Engineer: The target is thiamine biosynthesis protein from Propionibacterium freudenreichii: MKVIINGEATQVDADTVAALVSQRTGRALAPDGTPADGGRLGLAVALNDEVVLRRNWHATPLTEGATIEIVTATQGG

The starting binder is an antibody Fv: VH: QVQLVQSGAEVKKPGSSVKVSCKASGGLRLNGVFILSWVRQAPGQGLEWMGGIVPILDAANYAQKFQGRVTITADESTSTAYMELSSLRSEDTAVYYCARFRGYSGMDVWGQGTTVTVSS VL: DIQMTQSPSSVSTSVGDRVTITCRASQDISKKLAWYQQKPGKAPKLLIYDASTLQSGVPSRFSGSGSGTDFTLTISTLQPEDFATYYCQQYYSSSPTFGGGTKVDIK

Predicted starting complex, target first:
């Protein structure tokens, strides 16, 4: 499906926020959105201008033309 | 409308610290997905990025020049971010801005600026 | 840090003129470049992001181009309210940096 990630039209093969995050980070996620390896996941997600908390990523579907904003803990500006 | 409102002007002595506040209001909240950046401008000079924080992650990053002297924090309960600069010297005299940065679209909301004057 | 070199540092010009400002990055920054306008005593105002995308509410006489290391801001027909200082800024790295600024003054 086609979505807009950080202002850029992007073709994705993901149907949930969790799947998208897993693909972009290369990390497997538990159902609550924590990395399966037990480390920290340093990013935050908004879908259609609403924050999607990590515990809700698994249950949050993506739809065609969705607007997704992702920031990481290492970004400064 | 969305705003960043900063604390008032300060006059400081060399060697002291300053803490500038930046409050999000008008529909802008610190529990959103963005970076809050701090940029300063000395009199007659250009813009200089100091650091930023992703408030929802409580994750701050600093320009190498300011590493060790600057601390950036956020308090989501009051929708207020803070920048503290220590060991002040005369060349720290500047206007200090906070600005929202979404990571992909530049700094689209700016505070009004806080003038900090460092003099003996 | 990625150094951003703006030129010219100033330009004297007249209402109605075409103004071109350039910005060069010390390394490839893709299109991760913004342009700001600043008037004396005011905060900067975002004009353009992603090298060429106009911010909402910015007049169409402003345009941006470039990718990689060389970028241009153009004002096609200068208006009286366009006398200001203009800054480029990269946000390719986690440590964004600004150009030195270009002051656009009345001739």
């Amino acid at each position: 499906m086609k979505v807009i990630i950080n202002g850029e039209a992007t073709q994705v093969d993901a149907d949930t926020v969790a799947a998208l995050v897993s693909q972009r980070t290369g990390r497997a996620l538990a159902p609550d959105g924590t990395p399966a390896d037990g480390g920290r996941l340093g990013l935050a997600v908004a879908l259609n201008d609403e924050v999607v908390l990590r515990r809700n990523w698994h249950a949050t579907p993506l739809t065609e033309g969705a607007t997704i904003e992702i920031v990481t803990a290492t970004q400064g500006g | 409308q969305v705003q960043l409102v900063q604390s008032g002007a300060e006059v400081k002595k060399p060697g002291s610290s300053v803490k500038v506040s930046c409050k999000a209001s008008g529909g802008l909240r610190l529990n959103g997905v963005f970076i809050l950046s701090w940029v300063r401008q000395a009199p007659g000079q250009g813009l200089e990025w100091m650091g930023g924080i992703v408030p929802i992650l409580d994750a701050a990053n600093y320009a190498q020049k300011f590493q060790g002297r600057v601390t950036i924090t956020a308090d989501e309960s009051t929708s207020t971010a803070y920048m503290e600069l220590s060991s002040l010297r005369s060349e720290d005299t500047a206007v200090y801005y906070c600005a929202r940065f979404r990571g992909y679209s530049g700094m689209d909301v700016w505070g009004q600026g806080t003038t900090v004057t460092v003099s003996s | 840090d990625i150094q951003m070199t703006q030129s010219p540092s100033s330009v004297s010009t007249s209402v109605g003129d075409r103004v071109t400002i350039t910005c060069r990055a010390s390394q490839d920054i893709s299109k991760k470049l913004a342009w700001y306008q600043q008037k004396p005593g005011k905060a900067p105002k975002l004009l353009i992001y992603d090298a060429s995308t106009l911010q909402s509410g910015v007049p169409s006489r402003f345009s941006g181009s470039g990718s990689g290391t060389d970028f241009t801001l153009t004002i096609s027909t200068l208006q009286p309210e366009d006398f200001a200082t203009y800054y480029c800024q990269q946000y390719y790295s986690s440590s964004p940096t600004f150009g030195g600024g270009t002051k656009v003054d009345i001739k």

Where do they meet?

Analyst: The structures and outcomes here all come from computational prediction, with no experimental check. Numbering is sequential along each chain, not by an antibody scheme.

Heavy-chain V33, V54, I56 and L57 cover a largely hydrophobic patch around target A44, V51 and V71. The target's tail, A73 to G77, lies between the antibody chains, where heavy-chain S37, W49 and N61 and light-chain S94 hydrogen-bond to its backbone. Heavy-chain R102 and Y104 engage target E69. This design is our first baseline.

Engineer: What does heavy-chain G52→Y do? That CDR-H2 glycine only grazes target G76.

Analyst: The variant is predicted to bind worse. Tyrosine lies against target Q75 and bonds to its backbone, and light-chain Y92 gains target G77, but heavy-chain S37 and W49 lose their hydrogen bonds to target G76. The rigid ring may crowd the tail.

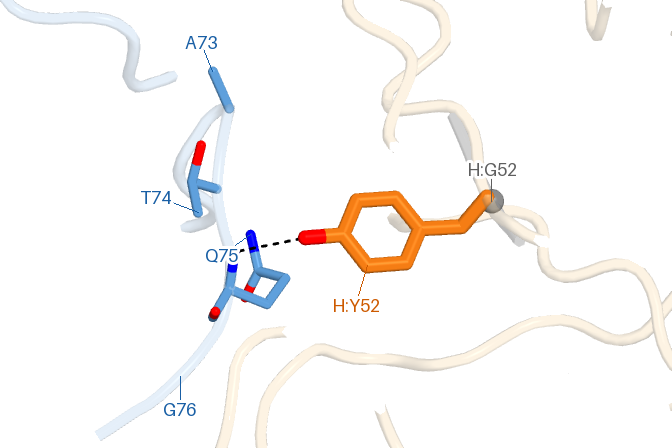
Heavy-chain G52→Y, with the old residue gray, the new one orange and target A73 to G76 blue. Dashes in these pictures mark polar contacts in a single prediction; the text counts only contacts that most of the models share.

Engineer: And heavy-chain I56→L, where isoleucine rests on target V51?

Analyst: Predicted binding is about the same. Leucine only brushes target A44 and V51, so snug packing here may matter little.

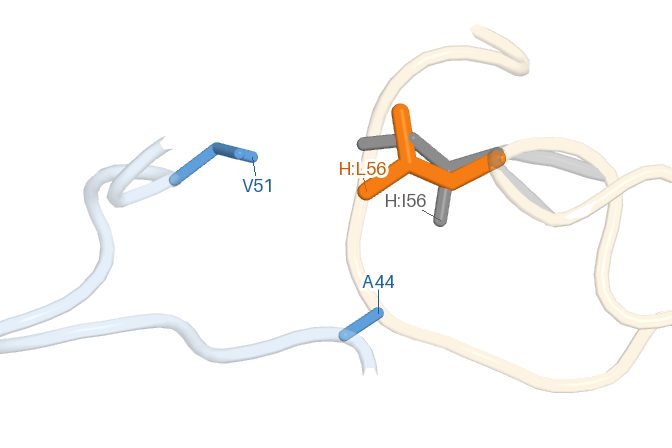
Heavy-chain I56→L beside target A44 and V51.

Engineer: Next door in CDR-H2, leucine sits against target L43, A44 and A73. What about heavy-chain L57→W?

Analyst: It is far less likely to bind, by the model. No reliable placement emerges, so there are no new contacts to interpret. Tryptophan may be too bulky for this spot.

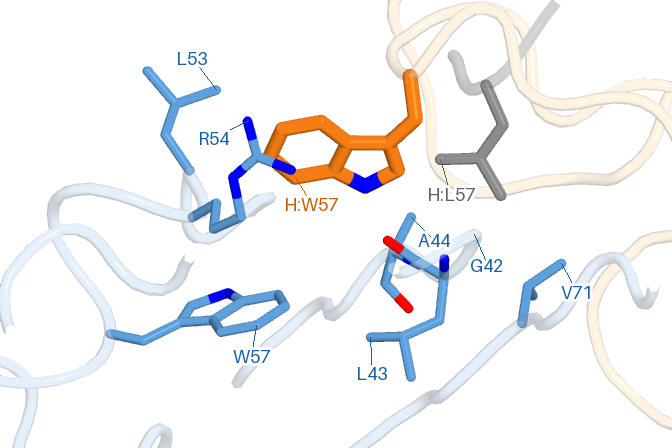
Heavy-chain L57→W with target residues including G42, L43, A44 and V71.

Engineer: Light-chain Y91→M replaces a CDR-L3 tyrosine that just reaches target G77. How does it fare?

Analyst: The prediction hardly moves. Methionine makes no lasting contact with the target, and there is probably little to lose.

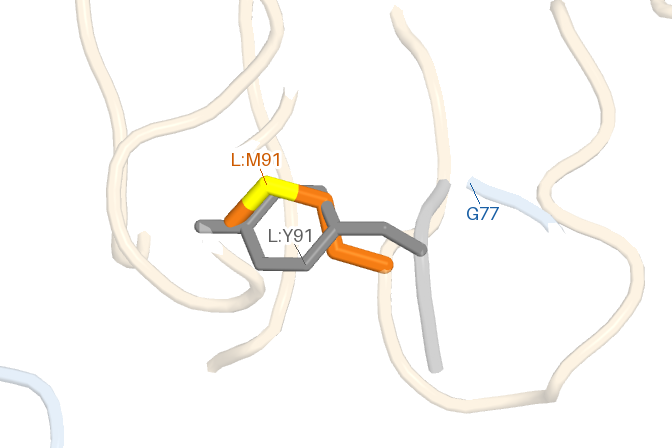
Light-chain Y91→M with target G77.

Engineer: What about heavy-chain G32→A in CDR-H1, at the edge of target V51?

Analyst: It is about as likely to bind as the baseline, by the model. Alanine also just skims V51, so the added methyl seems to fit without contributing.

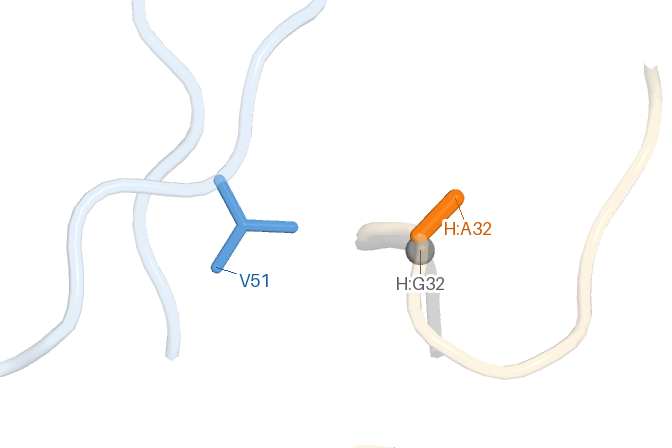
Heavy-chain G32→A near target V51.

Engineer: Suppose the leucine on target L43, A44 and A73 becomes smaller, with heavy-chain L57→T?

Analyst: Modelled binding stays level. The pose shifts, with threonine contacting target G42 and L43 and its backbone bonding to target R40. Heavy-chain V54 and I56 gain packing while I35 and S37 lose tail contacts, so the changes may cancel.

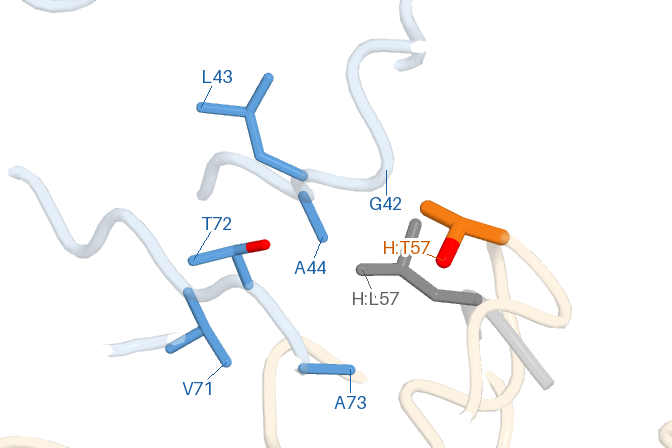
Heavy-chain L57→T with target G42 to A44 and V71 to A73.

Engineer: Heavy-chain S37→T alters the CDR-H1 serine that bonds to the backbone of target G76. What follows?

Analyst: It is predicted to bind much as before. Threonine sits loosely by target G76 and G77 without that bond, and heavy-chain I35 loses its G76 contact. This one hydrogen bond appears dispensable.

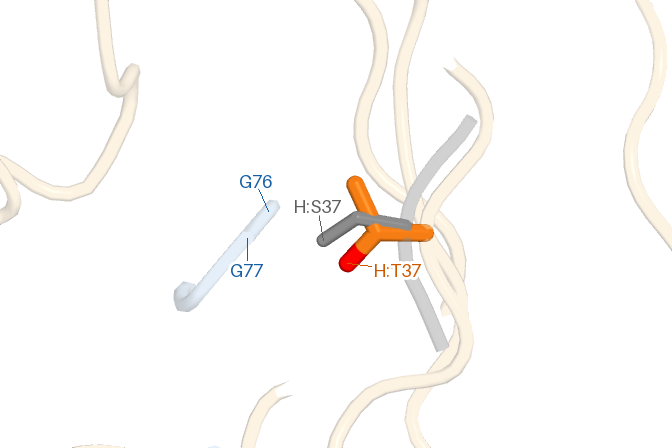
Heavy-chain S37→T beside target G76 and G77.

Engineer: Back at the glycine grazing target G76, what does heavy-chain G52→Q give?

Analyst: No real change in predicted binding. Glutamine bonds to the backbone of target Q75 and G77. The same G76 bonds disappear as with tyrosine, so their loss alone cannot explain that result. A flexible amide may compensate better than a ring.

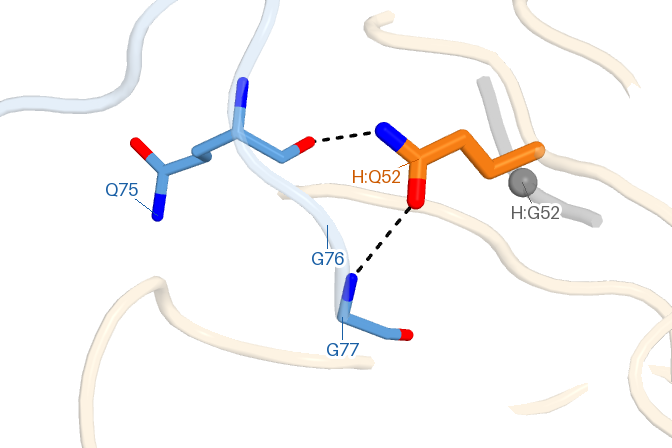
Heavy-chain G52→Q with target Q75, G76 and G77.

Engineer: And light-chain Y91→F, taking the hydroxyl from the tyrosine bordering target G77?

Analyst: The model rates it alongside the baseline. Phenylalanine keeps the faint G77 contact, suggesting the hydroxyl adds little.

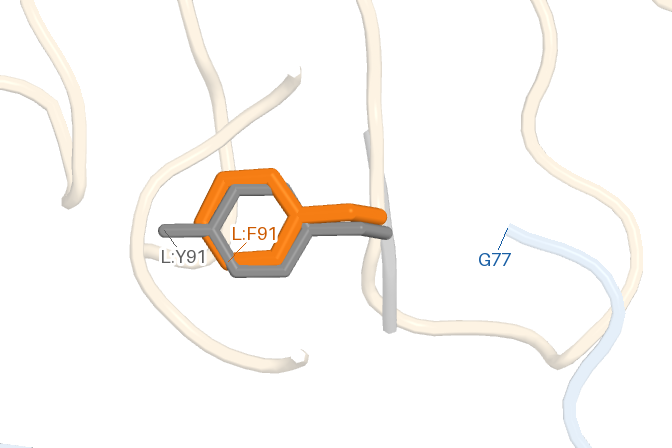
Light-chain Y91→F near target G77.

Engineer: Heavy-chain L57→M puts an unbranched side chain where leucine meets target L43, A44 and A73. What happens?

Analyst: This variant is predicted to bind worse. Methionine keeps all three contacts and adds target G42, so the contacts don't explain the drop. Its greater flexibility might carry a cost.

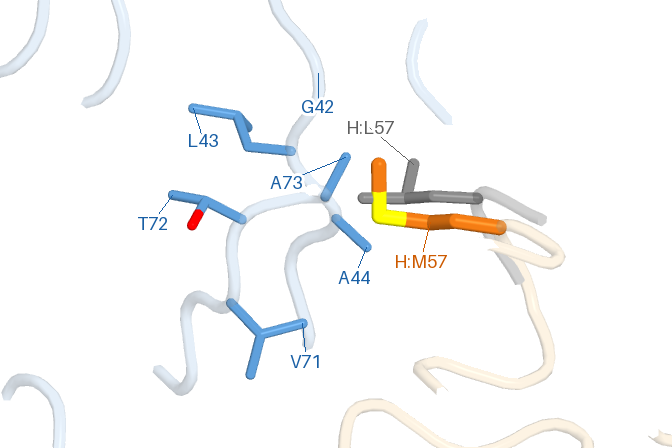
Heavy-chain L57→M with target G42 to A44 and V71 to A73.

Engineer: In CDR-H3, arginine forms a salt bridge with target E69. How does heavy-chain R102→P compare?

Analyst: By the model, binding is less likely. Proline scarcely reaches target V71, the salt bridge goes, and the pose shifts, costing heavy-chain S37 and W49 their bonds to target G76. Proline's constrained backbone may reshape the loop, so the lost charge need not be the cause.

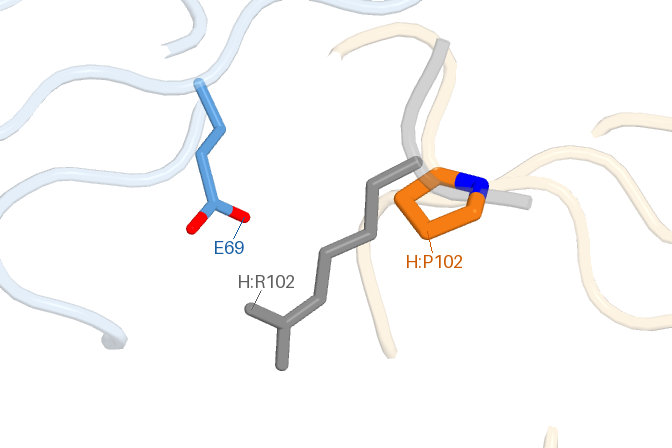
Heavy-chain R102→P with target E69.

Engineer: In the same loop, tyrosine lies against target N6, G7 and E69 and hydrogen-bonds to E69. What about heavy-chain Y104→W?

Analyst: Expected binding is essentially unchanged. Tryptophan retains only the N6 contact, which suggests that tyrosine's other interactions bring little net benefit.

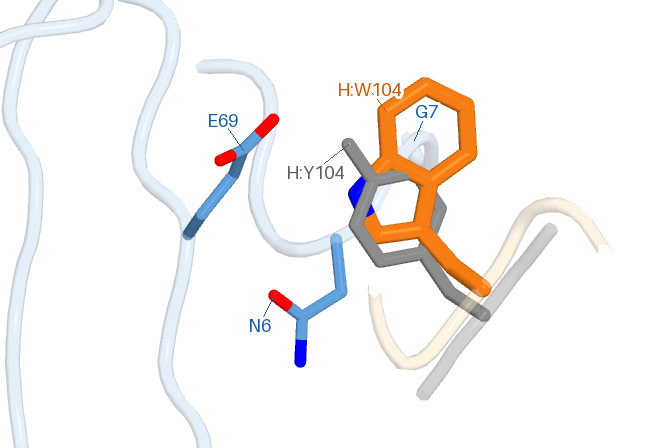
Heavy-chain Y104→W with target N6, G7 and E69.

Engineer: And heavy-chain Y104→H, a smaller ring facing those same three target residues?

Analyst: Again the prediction matches the baseline. Histidine touches target N6 and G7 and bonds to E69, while heavy-chain R102 loses its salt bridge. That bridge seems not to be essential.

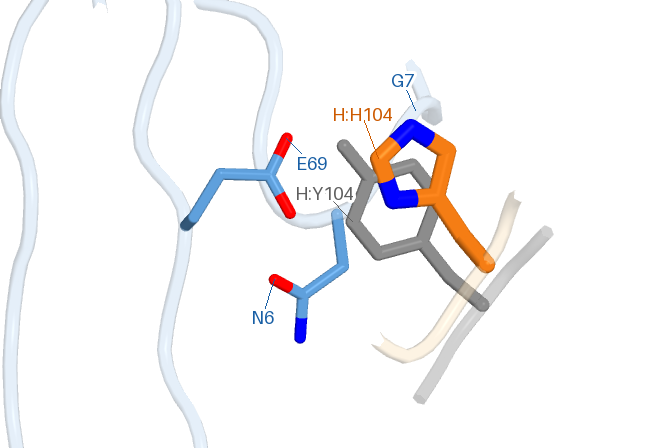
Heavy-chain Y104→H with target N6, G7 and E69.

Engineer: Heavy-chain Y104→S removes the ring that meets target N6, G7 and E69. What is the result?

Analyst: It is predicted to bind better and becomes the baseline. Serine touches target N6 and bonds to E69 through both side chain and backbone. The backbone of heavy-chain G103 also bonds to E69, while the R102 salt bridge is lost. A small polar residue may let the loop approach the glutamate as none of the rings does.

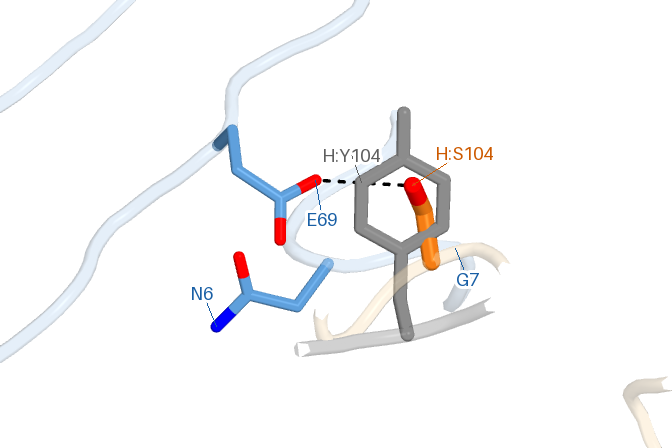
Heavy-chain Y104→S with target N6, G7 and E69, the old binder laid onto the new pose.

Engineer: With that serine kept, what does heavy-chain L36→I do? This CDR-H1 leucine has no stable target contact.

Analyst: Predicted binding holds steady. Isoleucine also stays off the target, and although heavy-chain V33 picks up target I70, that seems to add little.

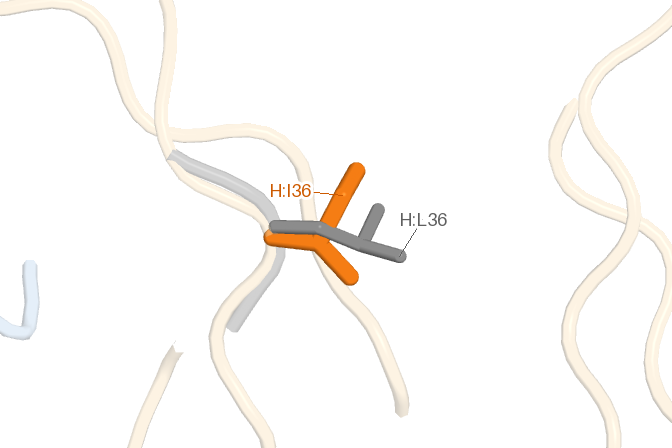
Heavy-chain L36→I, with no target residue close enough to draw.

Engineer: How about heavy-chain V54→I, enlarging the CDR-H2 valine on target V71?

Analyst: The model finds it about equally likely to bind. Isoleucine spans target V71, T72 and A73, but the pose shifts and heavy-chain I35 loses target Q75 to G77. Packing gained in one place is apparently paid for in another.

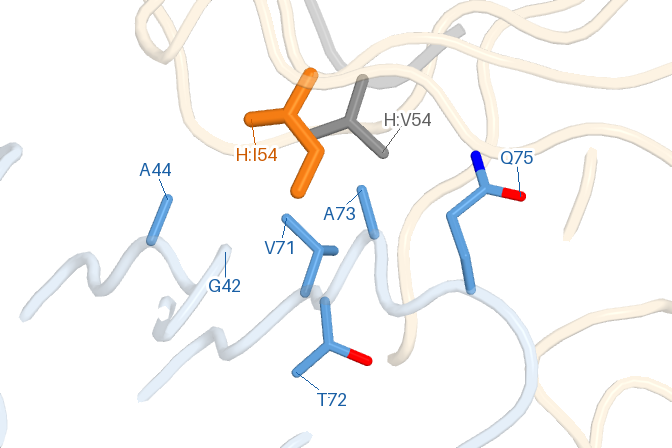
Heavy-chain V54→I with target residues including V71, T72 and A73.

Engineer: Light-chain S94→D changes a CDR-L3 serine whose backbone bonds to that of target G76. How does it do?

Analyst: This variant is more likely to bind, by the model, and the mutation joins the baseline. Aspartate keeps the backbone bond, rests against target T74 and Q75, and hydrogen-bonds to T74. Its carboxylate is a good acceptor for a threonine hydroxyl, probably giving the tail another anchor.

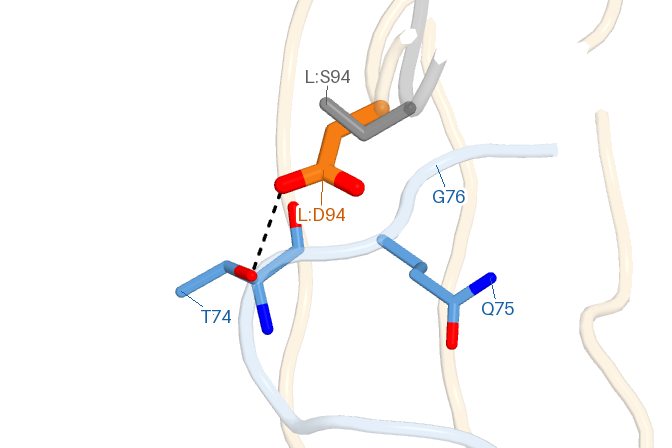
Light-chain S94→D with target T74, Q75 and G76.

Engineer: And heavy-chain G103→N, where the glycine backbone now bonds to target E69?

Analyst: Better binding is predicted, so it is kept too. Asparagine preserves that bond, contacts target N6, and hydrogen-bonds to target Q75 and the I70 backbone. Its amide seems to tie strand and tail together, outweighing the packing that heavy-chain V54 and L57 lose on target V71 and T72.

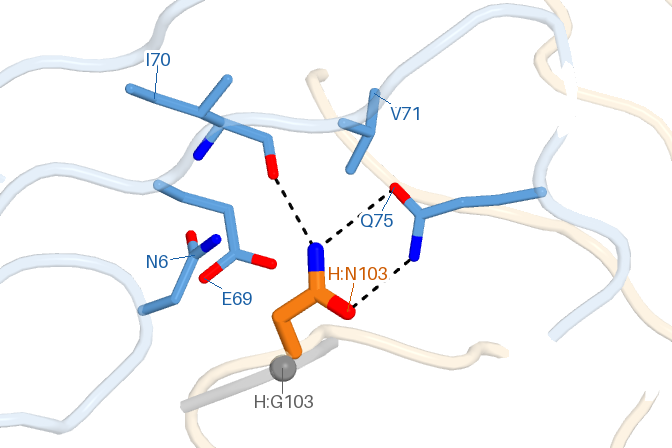
Heavy-chain G103→N with target N6, E69, I70, V71 and Q75.

Engineer: Which design comes out best overall?

Analyst: The one carrying heavy-chain Y104→S and G103→N with light-chain S94→D: VH: QVQLVQSGAEVKKPGSSVKVSCKASGGLRLNGVFILSWVRQAPGQGLEWMGGIVPILDAANYAQKFQGRVTITADESTSTAYMELSSLRSEDTAVYYCARFRNSSGMDVWGQGTTVTVSS VL: DIQMTQSPSSVSTSVGDRVTITCRASQDISKKLAWYQQKPGKAPKLLIYDASTLQSGVPSRFSGSGSGTDFTLTISTLQPEDFATYYCQQYYSDSPTFGGGTKVDIK

It is predicted to bind far better than the starting design, and its interface is modelled with confidence.

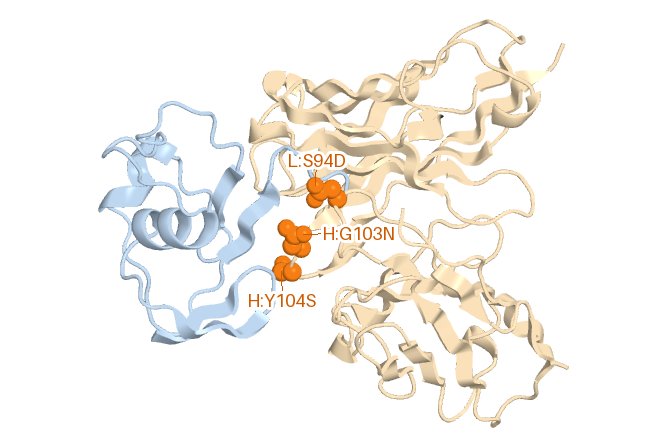
The whole final complex, with the target pale blue, the binder pale orange and the side chains that differ from the start as orange spheres.

Engineer: So what does this target want from a binder?

Analyst: The predictions favor aliphatic side chains over the patch around target A44 and V71, supplied by heavy-chain V33, I56 and L57. They favor a tail cradled by heavy-chain I35, W49 and F101 and light-chain P96, with heavy-chain S37, W49 and N61 bonding to its backbone.

The gains come from short polar side chains: serine at heavy-chain 104 for target E69, asparagine at heavy-chain 103 for target I70 and Q75, and aspartate at light-chain 94 for target T74. Conservative swaps at the fringe change little. The predictions argue against tyrosine at heavy-chain 52, proline at heavy-chain 102, and methionine or especially tryptophan at heavy-chain 57.